# An antibody Fv against an archaeal Smr/MutS family protein

This site on an archaeal Smr/MutS family protein poses a mixed chemical problem. A helix presents hydrophobic side chains among charged ones, and a nearby loop exposes backbone groups that need hydrogen-bond partners once water is displaced.

Target sequence: MTQRPVIDVHGMTREEAVRTIRANLLAFYDMGFPEVHIIHGKGQGILRDTVRDLLRATTFVRKARSGRPNEGGSGVTVAVFS

Starting Fv: VH: EVQLVESGGGLVQPGKSLKLSCEASGFTFSDYVMHWVRQAPGRGLESVAYIRGDGDEKKYADAVKGRFTVSRDNAKNLLFLQMNILKSEDTAMYYCARLLGKSAYWGQGTMVTVSS VL: DIQMTQSPSSLPASLGDRVTINCQASQDIYQGLNWYQQKPGKAPKLLIYYASRLKDGVPSRFSGSGSGRDSSFTISSLESEDIGSYYCQQVLILPLTFGPGTKLEIK

In silico complex, binder last:
Amino acid sequence: MTQRPVIDVHGMTREEAVRTIRANLLAFYDMGFPEVHIIHGKGQGILRDTVRDLLRATTFVRKARSGRPNEGGSGVTVAVFS
Amino acid sequence: EVQLVESGGGLVQPGKSLKLSCEASGFTFSDYVMHWVRQAPGRGLESVAYIRGDGDEKKYADAVKGRFTVSRDNAKNLLFLQMNILKSEDTAMYYCARLLGKSAYWGQGTMVTVSS
Amino acid sequence: DIQMTQSPSSLPASLGDRVTINCQASQDIYQGLNWYQQKPGKAPKLLIYYASRLKDGVPSRFSGSGSGRDSSFTISSLESEDIGSYYCQQVLILPLTFGPGTKLEIK
């Protein structure tokens, strides 16, 4: 049984979310996980867009996609590692 | 094994153009951000440009913005650097690199000399 | 872009010395720092990733530490094959940026 890595930033400010993701994303990549699920919430999309911009600025992220229905839908962005 | 092989360097006059190529093998090329990094003689390493795997985002160092264009052909596993309006300060060894944080692969480099 | 600084720029040292090279980033890079060794005429070689993780095959006399904006690289006992240039690199945010380098020389 393999647990998927999750970074939960829902309800955070933009600045808090960026710090939290940057602090943890490197560690998850180093551990060998193929992806990380980032929970940001649905809202007006400000936090989602911040997360997606951050991921595009990360050299070891191959792509970023929305969560599938069983993954939290549009309230989640999945960072797929290279 | 991962291999990166640069070509296309040489001696050119200021104001002229040159196109560098990098042939990649040993990995799924389209999955990776690729980098051009240069090093002037006796100087340090400088990031020149990067391009994301699908080619939809690329960025340049300020010193080359507007003059250089990075591109890729994922079907042929090729990375390119088109260098226009070359200046003497562009004289450097140019490296093709795949830089992931926990691993780094570099080509042997191709030398570009811009001199009158 | 994240600016990287590095000190010293030149480091003359004797065989057997403990040497330390420092690196600073213009903003918090957490553990997102790598160290390279470069021999003349060669591409850089990755020695340490994520501030302190030793790459496989790299001798144990090499080490790194740090987090946030400040990192250091240490050779516990200098050997003749350690002569070359050393670069730190941040790997947190594209574009990836390098320190200006430290030239390590035997005096």

All structures and outcomes here come from computational prediction, not measurement. H: and L: mark the binder's heavy and light chains, unprefixed residues are the target's, and numbering is sequential along each chain. Each variant is built on, and compared with, the best design so far, called the template.

At the start, CDR-L1, CDR-L2 and CDR-H3 face the helix bearing Arg22, Ala23, Leu26, Tyr29 and Asp30. CDR-L3 and CDR-H2 meet the stretch from Arg56 to Val61, while CDR-H1 reaches Arg62 and Ser82.

## The helical face around Leu26

The first variant combines H:Lys102 to His, L:Tyr30 to Leu and L:Gly32 to Ala, and it ranks better. The histidine still packs against Tyr29, hydrogen-bonding to that residue where the lysine bound its backbone. The leucine covers Arg22 and Ala23 as the tyrosine did, and the alanine only grazes Leu26. Such similar contacts do not explain the gain. All three substitutions enter the template.

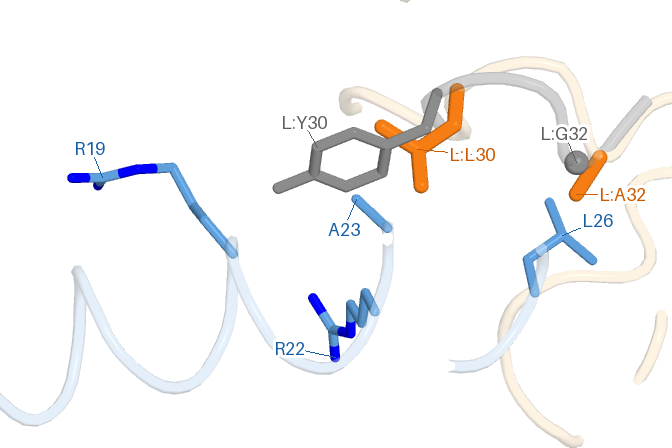
L:Tyr30 to Leu and L:Gly32 to Ala near Arg22, Ala23 and Leu26, with old side chains gray, new ones orange and target residues blue. Each close-up shows one of several predicted models, with close polar atoms joined by dashes; the text counts only contacts that most of the models share.

With H:Tyr32 to His, H:Gly101 to Val and L:Lys55 to Ala, predicted affinity rises. The glycine hardly reached the target, whereas H:Val101 packs against Leu26, Tyr29 and Phe60. H:His102 now hydrogen-bonds to Asp30, and L:Leu30 reaches Leu26. H:His32 loosens on Ser82, L:55 stays clear of the target, and hydrogen bonds from H:His35 and H:Leu99 to Thr59 disappear. Covering the hydrophobic patch is the likeliest benefit, though the valine is not tested alone. This becomes the template.

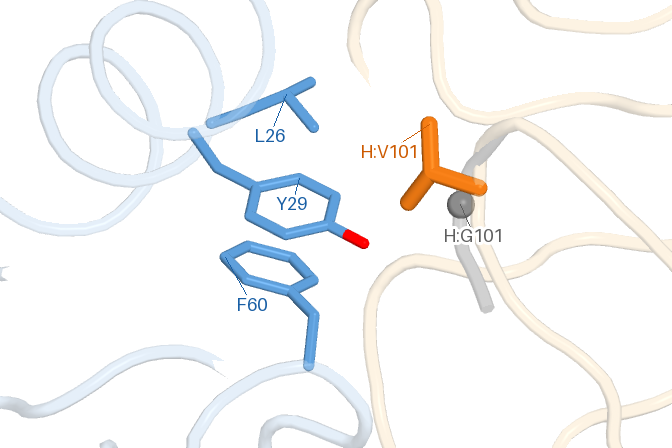
H:Gly101 to Val with Leu26, Tyr29 and Phe60.

## CDR-L2, CDR-L3 and the Thr59 loop

Changing H:Asp31 to Leu, L:Tyr50 to Lys and L:Leu92 to Val ranks far worse. H:Leu31 gives up a salt bridge to Arg62 and a backbone hydrogen bond to Ser82. L:Lys50 pairs with Asp30 but leaves Leu26, and L:Arg53 loses its own bridge to Asp30, so one ion pair merely replaces another. A new backbone bond from L:Val92 to Thr59 does not rescue the variant.

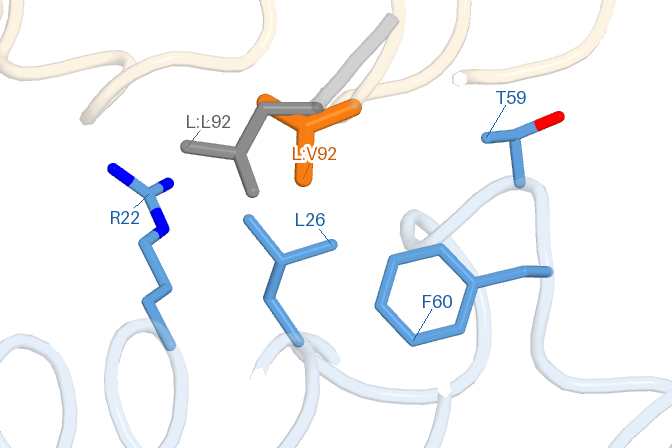
L:Leu92 to Val with Arg22, Leu26, Thr59 and Phe60.

H:Arg52 to Pro, L:Val91 to Thr and L:Leu94 to Arg together rank lower. Proline cannot replace the arginine's hydrogen bonds to the backbone of Arg56, Thr58 and Val61. L:Arg94 binds backbone in the same stretch and L:Thr91 bonds to Thr59, but the leucine's packing on Ala57 is gone, and H:Asp31 loses its Ser82 bond. The new polar contacts apparently fail to cover the losses.

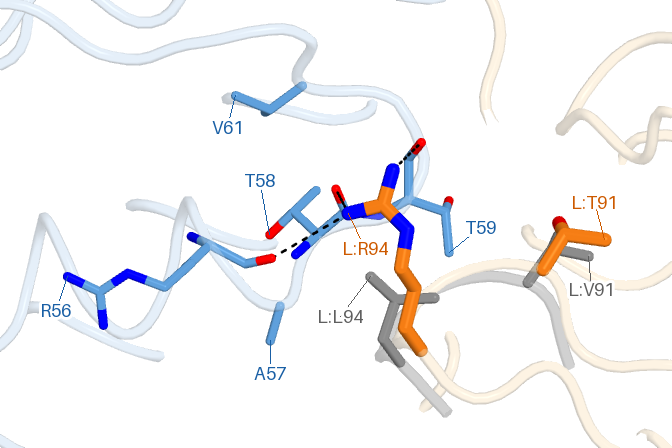
L:Leu94 to Arg and L:Val91 to Thr beside the stretch from Arg56 to Val61.

The combination of H:Leu99 to Pro, L:Leu92 to Asn and L:Leu94 to Tyr is predicted to destabilize the complex severely. The model cannot place this binder with confidence, so there are no new contacts to read. All three leucines lay near the Thr59 loop, with L:Leu94 packed against it, and any of the changes could be responsible.

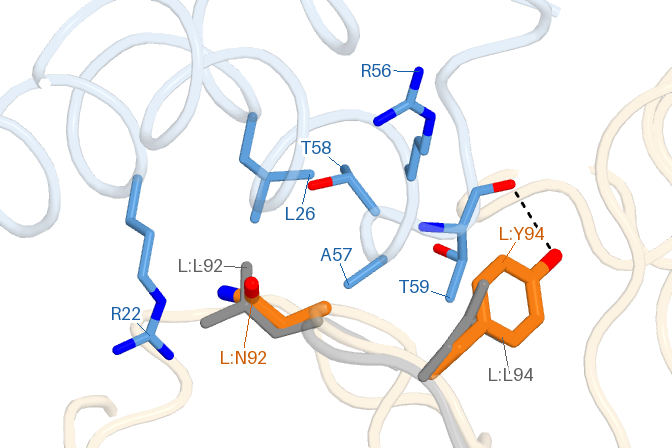
L:Leu94 to Tyr and L:Leu92 to Asn with Arg22, Leu26 and the stretch from Arg56 to Thr59.

Predicted affinity falls sharply with H:Leu99 to Val, L:Tyr50 to Gly and L:Val91 to Ile. Glycine removes the ring that lay across Leu26 and Asp30, and the neighboring L:Arg53 salt bridge goes too. H:Val99 remains marginal at Thr59, while L:Ile91 gains a backbone hydrogen bond there. The missing ring is the most plausible cost.

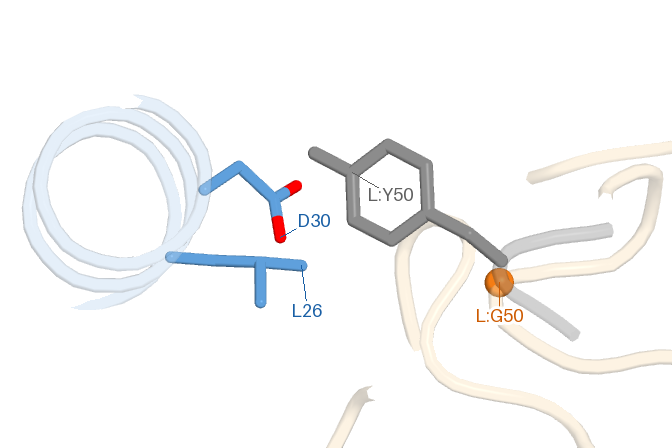
L:Tyr50 to Gly with Leu26 and Asp30.

A variant carrying L:Leu30 to Ala, L:Tyr50 to Lys and L:Leu94 to Asp ranks much lower. Each substitution strips away hydrophobic contact: L:Ala30 no longer covers Ala23 and Leu26, L:Lys50 bridges to Asp30 but abandons Leu26, and L:Asp94 keeps its backbone bond to Ala57 without packing on Ala57 or Thr59. The losses probably add up.

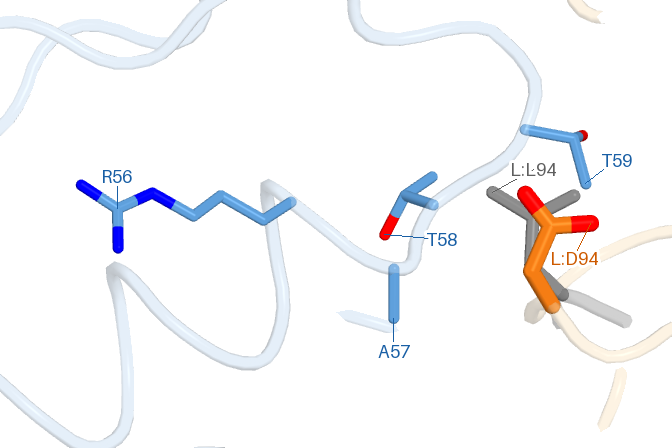
L:Leu94 to Asp with Arg56, Ala57, Thr58 and Thr59.

## The Arg56 and Arg62 edge

Substituting H:Asp31 to Asn, H:Arg52 to Trp and L:Leu30 to Phe is predicted to diminish binding. The tryptophan lies against Leu55 and Arg56 but makes none of the arginine's backbone hydrogen bonds. H:Asn31 keeps its Arg62 packing and Ser82 bond without the salt bridge, and L:Phe30 shifts from Leu26 toward Arg22. The contacts do not single out one cause.

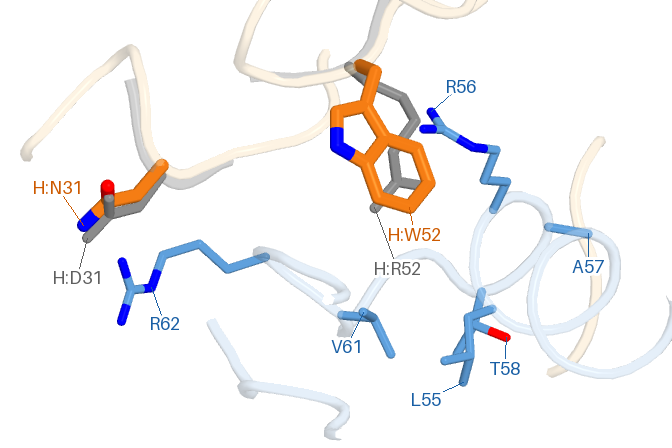
H:Arg52 to Trp and H:Asp31 to Asn with Leu55, Arg56, Val61 and Arg62.

H:Arg52 to Trp, this time with H:His102 to Tyr and L:Tyr50 to His, ranks far worse. The tryptophan again packs without hydrogen bonding, now on Arg56 and Arg62, and H:Tyr102 reproduces the histidine's contacts. L:His50 bonds to Asp30, but both it and H:Val101 lose Leu26, and the L:Arg53 bridge breaks. Disruption along the helix may explain the deeper drop.

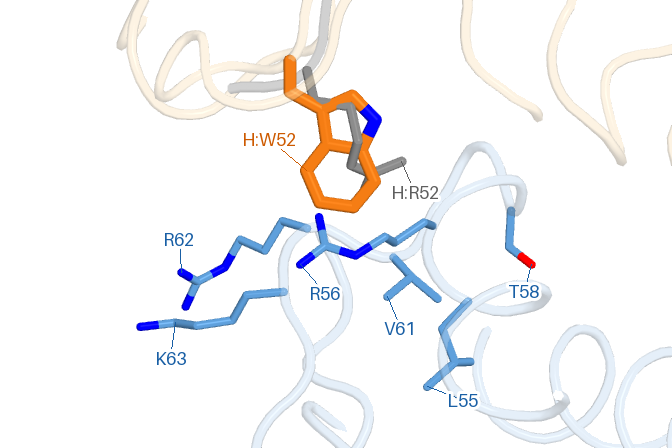
H:Arg52 to Trp with Arg56, Arg62 and neighboring target residues.

Pairing H:Asp31 to Asn with L:Leu96 to Val is predicted to boost binding. H:Asn31 retains only its packing on Arg62, so the salt bridge is evidently dispensable here. L:Val96 just brushes Thr59, but the backbones of L:Val91 and L:Leu92 now hydrogen-bond to that residue, and H:His32 settles on Ser82. The smaller side chain may let CDR-L3 sit closer, although similar bonds also appear in lower-ranking variants. Both substitutions are carried forward.

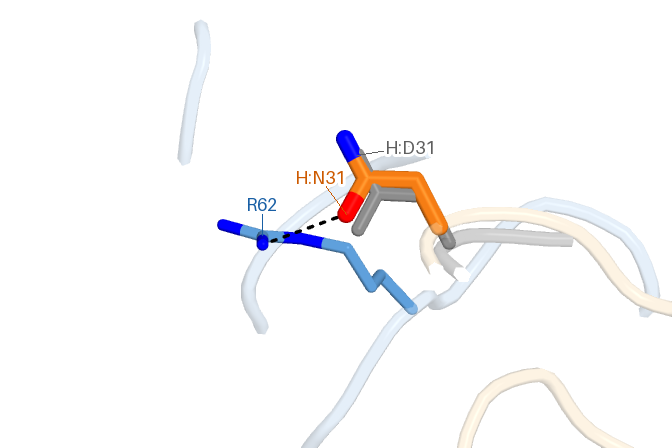
H:Asp31 to Asn with Arg62.

## The light chain between helix and loop

With H:Asn31 to Met, L:Ala32 to Trp and L:Leu92 to Arg, predicted affinity falls steeply. No reliable bound arrangement emerges. L:Ala32 sat at the edge of Leu26 and L:Leu92 bonded to Thr59, so larger side chains may crowd that space, and the new arginine could be repelled by Arg22. Neither idea can be checked against contacts.

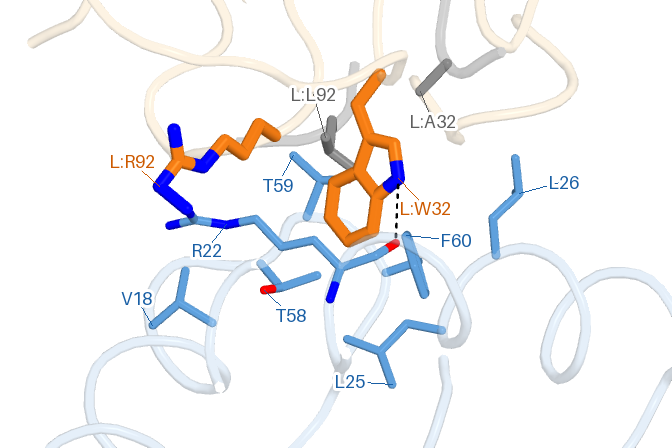
L:Leu92 to Arg and L:Ala32 to Trp with Arg22, Leu26, Thr59 and Phe60.

The set H:Arg52 to Asn, L:Leu92 to Gly and L:Leu94 to Ile ranks worse. The shorter H:Asn52 loses hold of Arg56 and Val61, and H:His32 leaves Ser82. L:Gly92 preserves the bonds to Thr59, while L:Ile94 keeps the leucine's contacts and adds Thr58. Glycine might make CDR-L3 more flexible, a cost these contacts would not reveal.

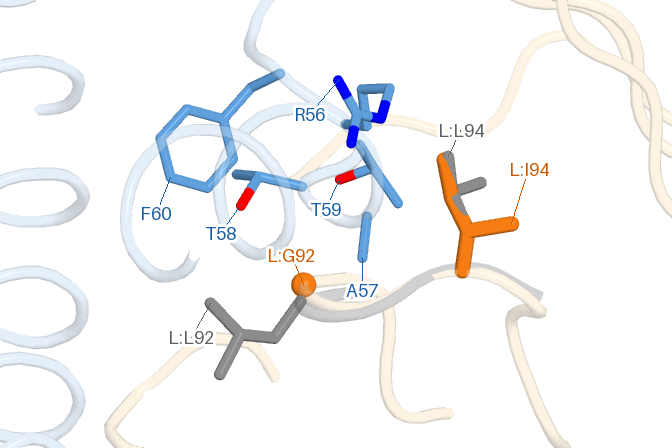
L:Leu94 to Ile and L:Leu92 to Gly beside the stretch from Arg56 to Phe60.

Next, H:Glu57 to Tyr, H:Val101 to Thr and L:Tyr50 to Arg are predicted to destabilize the complex. H:Tyr57 packs on Arg56 as the glutamate did. The more polar H:Thr101 keeps Leu26 and Phe60 but loses Tyr29. L:Arg50 trades Leu26 packing for a salt bridge to Asp30, while H:His102 and L:Arg53 both let go of that aspartate. Another positive charge seems to compete with its existing partners.

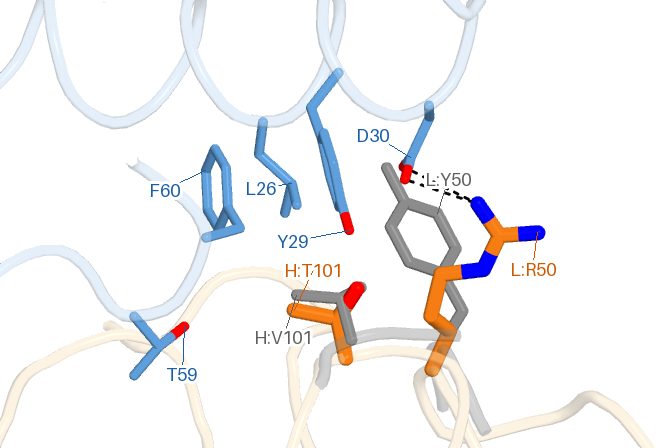
H:Val101 to Thr and L:Tyr50 to Arg with Leu26, Tyr29, Asp30 and Phe60.

Combining L:Tyr50 to Ala, L:Arg53 to Lys and L:Leu94 to Asp ranks far lower. Neither new CDR-L2 residue holds a steady contact, so both the ring packing and the Asp30 bridge vanish, even though lysine keeps the charge. L:Asp94 retains its backbone bond and touches Thr59 but no longer packs on Ala57. Both helix and loop lose cover, which plausibly accounts for the drop.

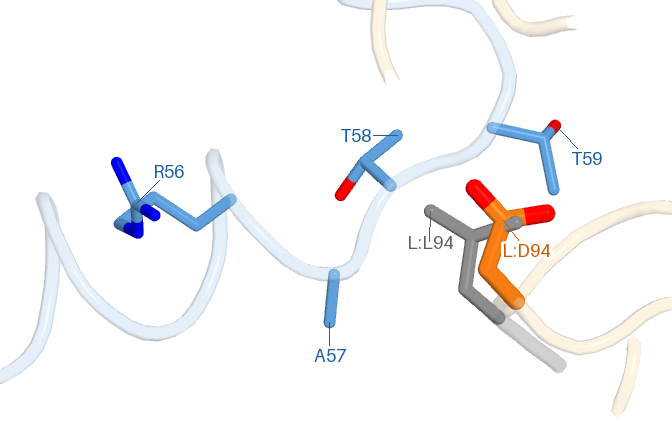
L:Leu94 to Asp beside the stretch from Arg56 to Thr59.

L:Tyr50 to Phe, L:Leu92 to Asp and L:Leu94 to Arg are predicted to diminish binding greatly. Yet the phenylalanine keeps Leu26 and Asp30 and adds Tyr29, L:Asp92 forms a salt bridge with Arg22, and L:Arg94 bonds to the backbone of Arg56 and Thr58. Packing on Ala57 is lost, as is some of H:Arg52's grip. Desolvating two new charges may cost more than their bonds return, though the missing tyrosine hydroxyl could also matter.

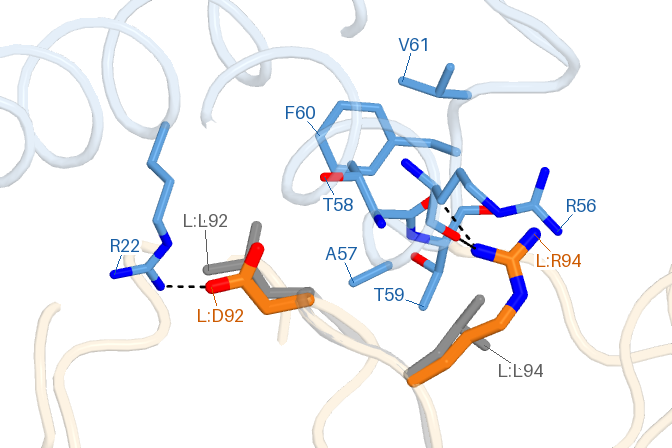
L:Leu94 to Arg and L:Leu92 to Asp with Arg22 and the stretch from Arg56 to Val61.

## The flanks at CDR-L1 and CDR-H2

After H:Val33 to Ile, L:Leu30 to Phe and L:Gln31 to Lys, predicted affinity is essentially unchanged. The longer H:Ile33 packs on Thr59, L:Phe30 keeps Arg22 while exchanging Leu26 for Ala23, and L:Lys31 stays at the fringe of Leu26. Small gains and losses may cancel, and the template stays.

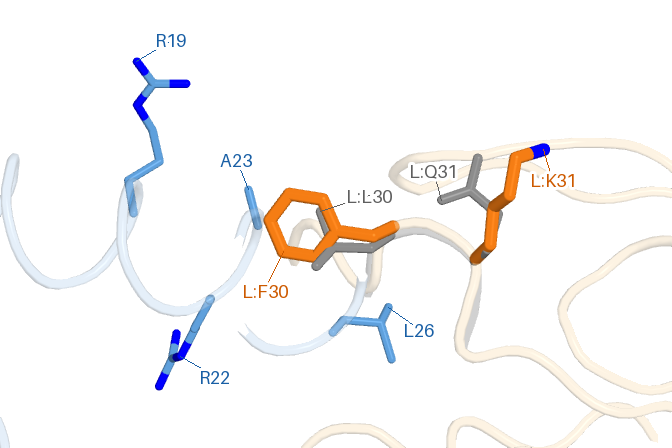
L:Leu30 to Phe and L:Gln31 to Lys with Arg19, Arg22, Ala23 and Leu26.

A variant with H:Arg52 to Asn, H:Glu57 to Ile and H:Leu100 to Asp ranks about level. H:Asn52 again gives up the backbone bonds to Arg56 and Val61, while H:Ile57 packs on Arg56 in the glutamate's place. H:100 has no steady target contact before or after. Nothing is carried forward.

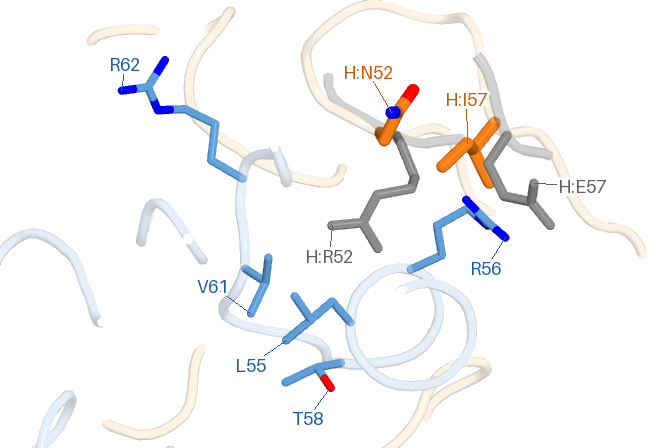
H:Arg52 to Asn and H:Glu57 to Ile with Arg56, Val61 and neighboring target residues.

Making only H:Arg52 to Asn and H:Glu57 to Ile also leaves the ranking about the same. Contacts at both positions match the previous variant, so the H:100 substitution appears neutral. H:Arg52's hydrogen bonds are thus expendable, at least beside H:Ile57, which suggests that the earlier H:Asn52 variant suffered from its CDR-L3 changes. The template is retained.

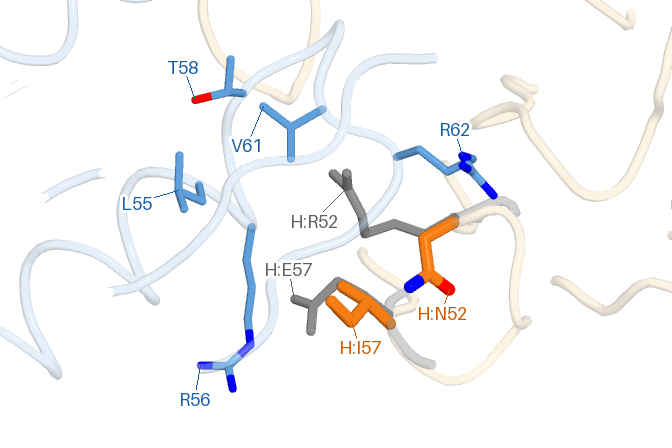
H:Arg52 to Asn and H:Glu57 to Ile with Leu55, Arg56, Thr58, Val61 and Arg62.

## What this target wants

The best design is the template from the tenth variant, and it ranks far better than the start, with a confidently predicted interface. Its new residues are H:Asn31, H:His32, H:Val101, H:His102, L:Leu30, L:Ala32, L:Ala55 and L:Val96.

Final Fv: VH: EVQLVESGGGLVQPGKSLKLSCEASGFTFSNHVMHWVRQAPGRGLESVAYIRGDGDEKKYADAVKGRFTVSRDNAKNLLFLQMNILKSEDTAMYYCARLLVHSAYWGQGTMVTVSS VL: DIQMTQSPSSLPASLGDRVTINCQASQDILQALNWYQQKPGKAPKLLIYYASRLADGVPSRFSGSGSGRDSSFTISSLESEDIGSYYCQQVLILPVTFGPGTKLEIK

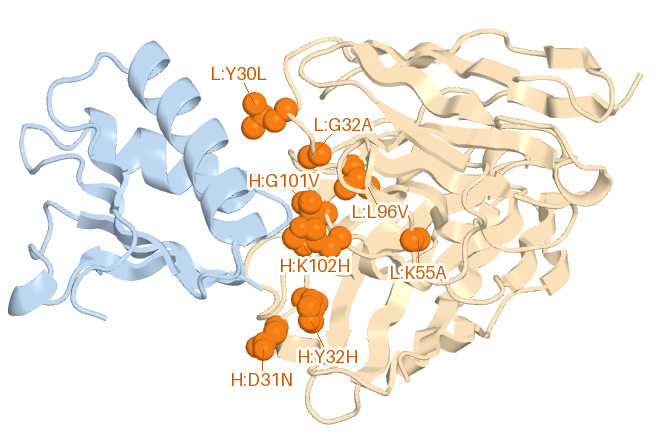
The whole final complex, with the target pale blue, the binder pale orange and side chains that differ from the start as orange spheres.

Because substitutions come in groups, preferences at single positions are inferences. On the helix, the predictions favor hydrophobic cover of Leu26: valine at H:101, which also reaches Tyr29 and Phe60, leucine or perhaps phenylalanine at L:30, and tyrosine at L:50. Every variant replacing that tyrosine ranks lower. Asp30 is best served by L:Arg53 and H:His102.

Along the Thr59 loop, the predictions favor backbone hydrogen bonds from CDR-L3, with leucines at L:92 and L:94 and the smaller valine at L:96. The edges are more tolerant: H:31 can do without a charge, and H:52 and H:57 can change together to asparagine and isoleucine.

The predictions argue against charges at L:50, L:92 and L:94, tryptophan or proline at H:52, and possibly bulk at L:32. Above all, they disfavor giving up hydrophobic packing on Leu26 or Ala57 to gain a salt bridge or hydrogen bond.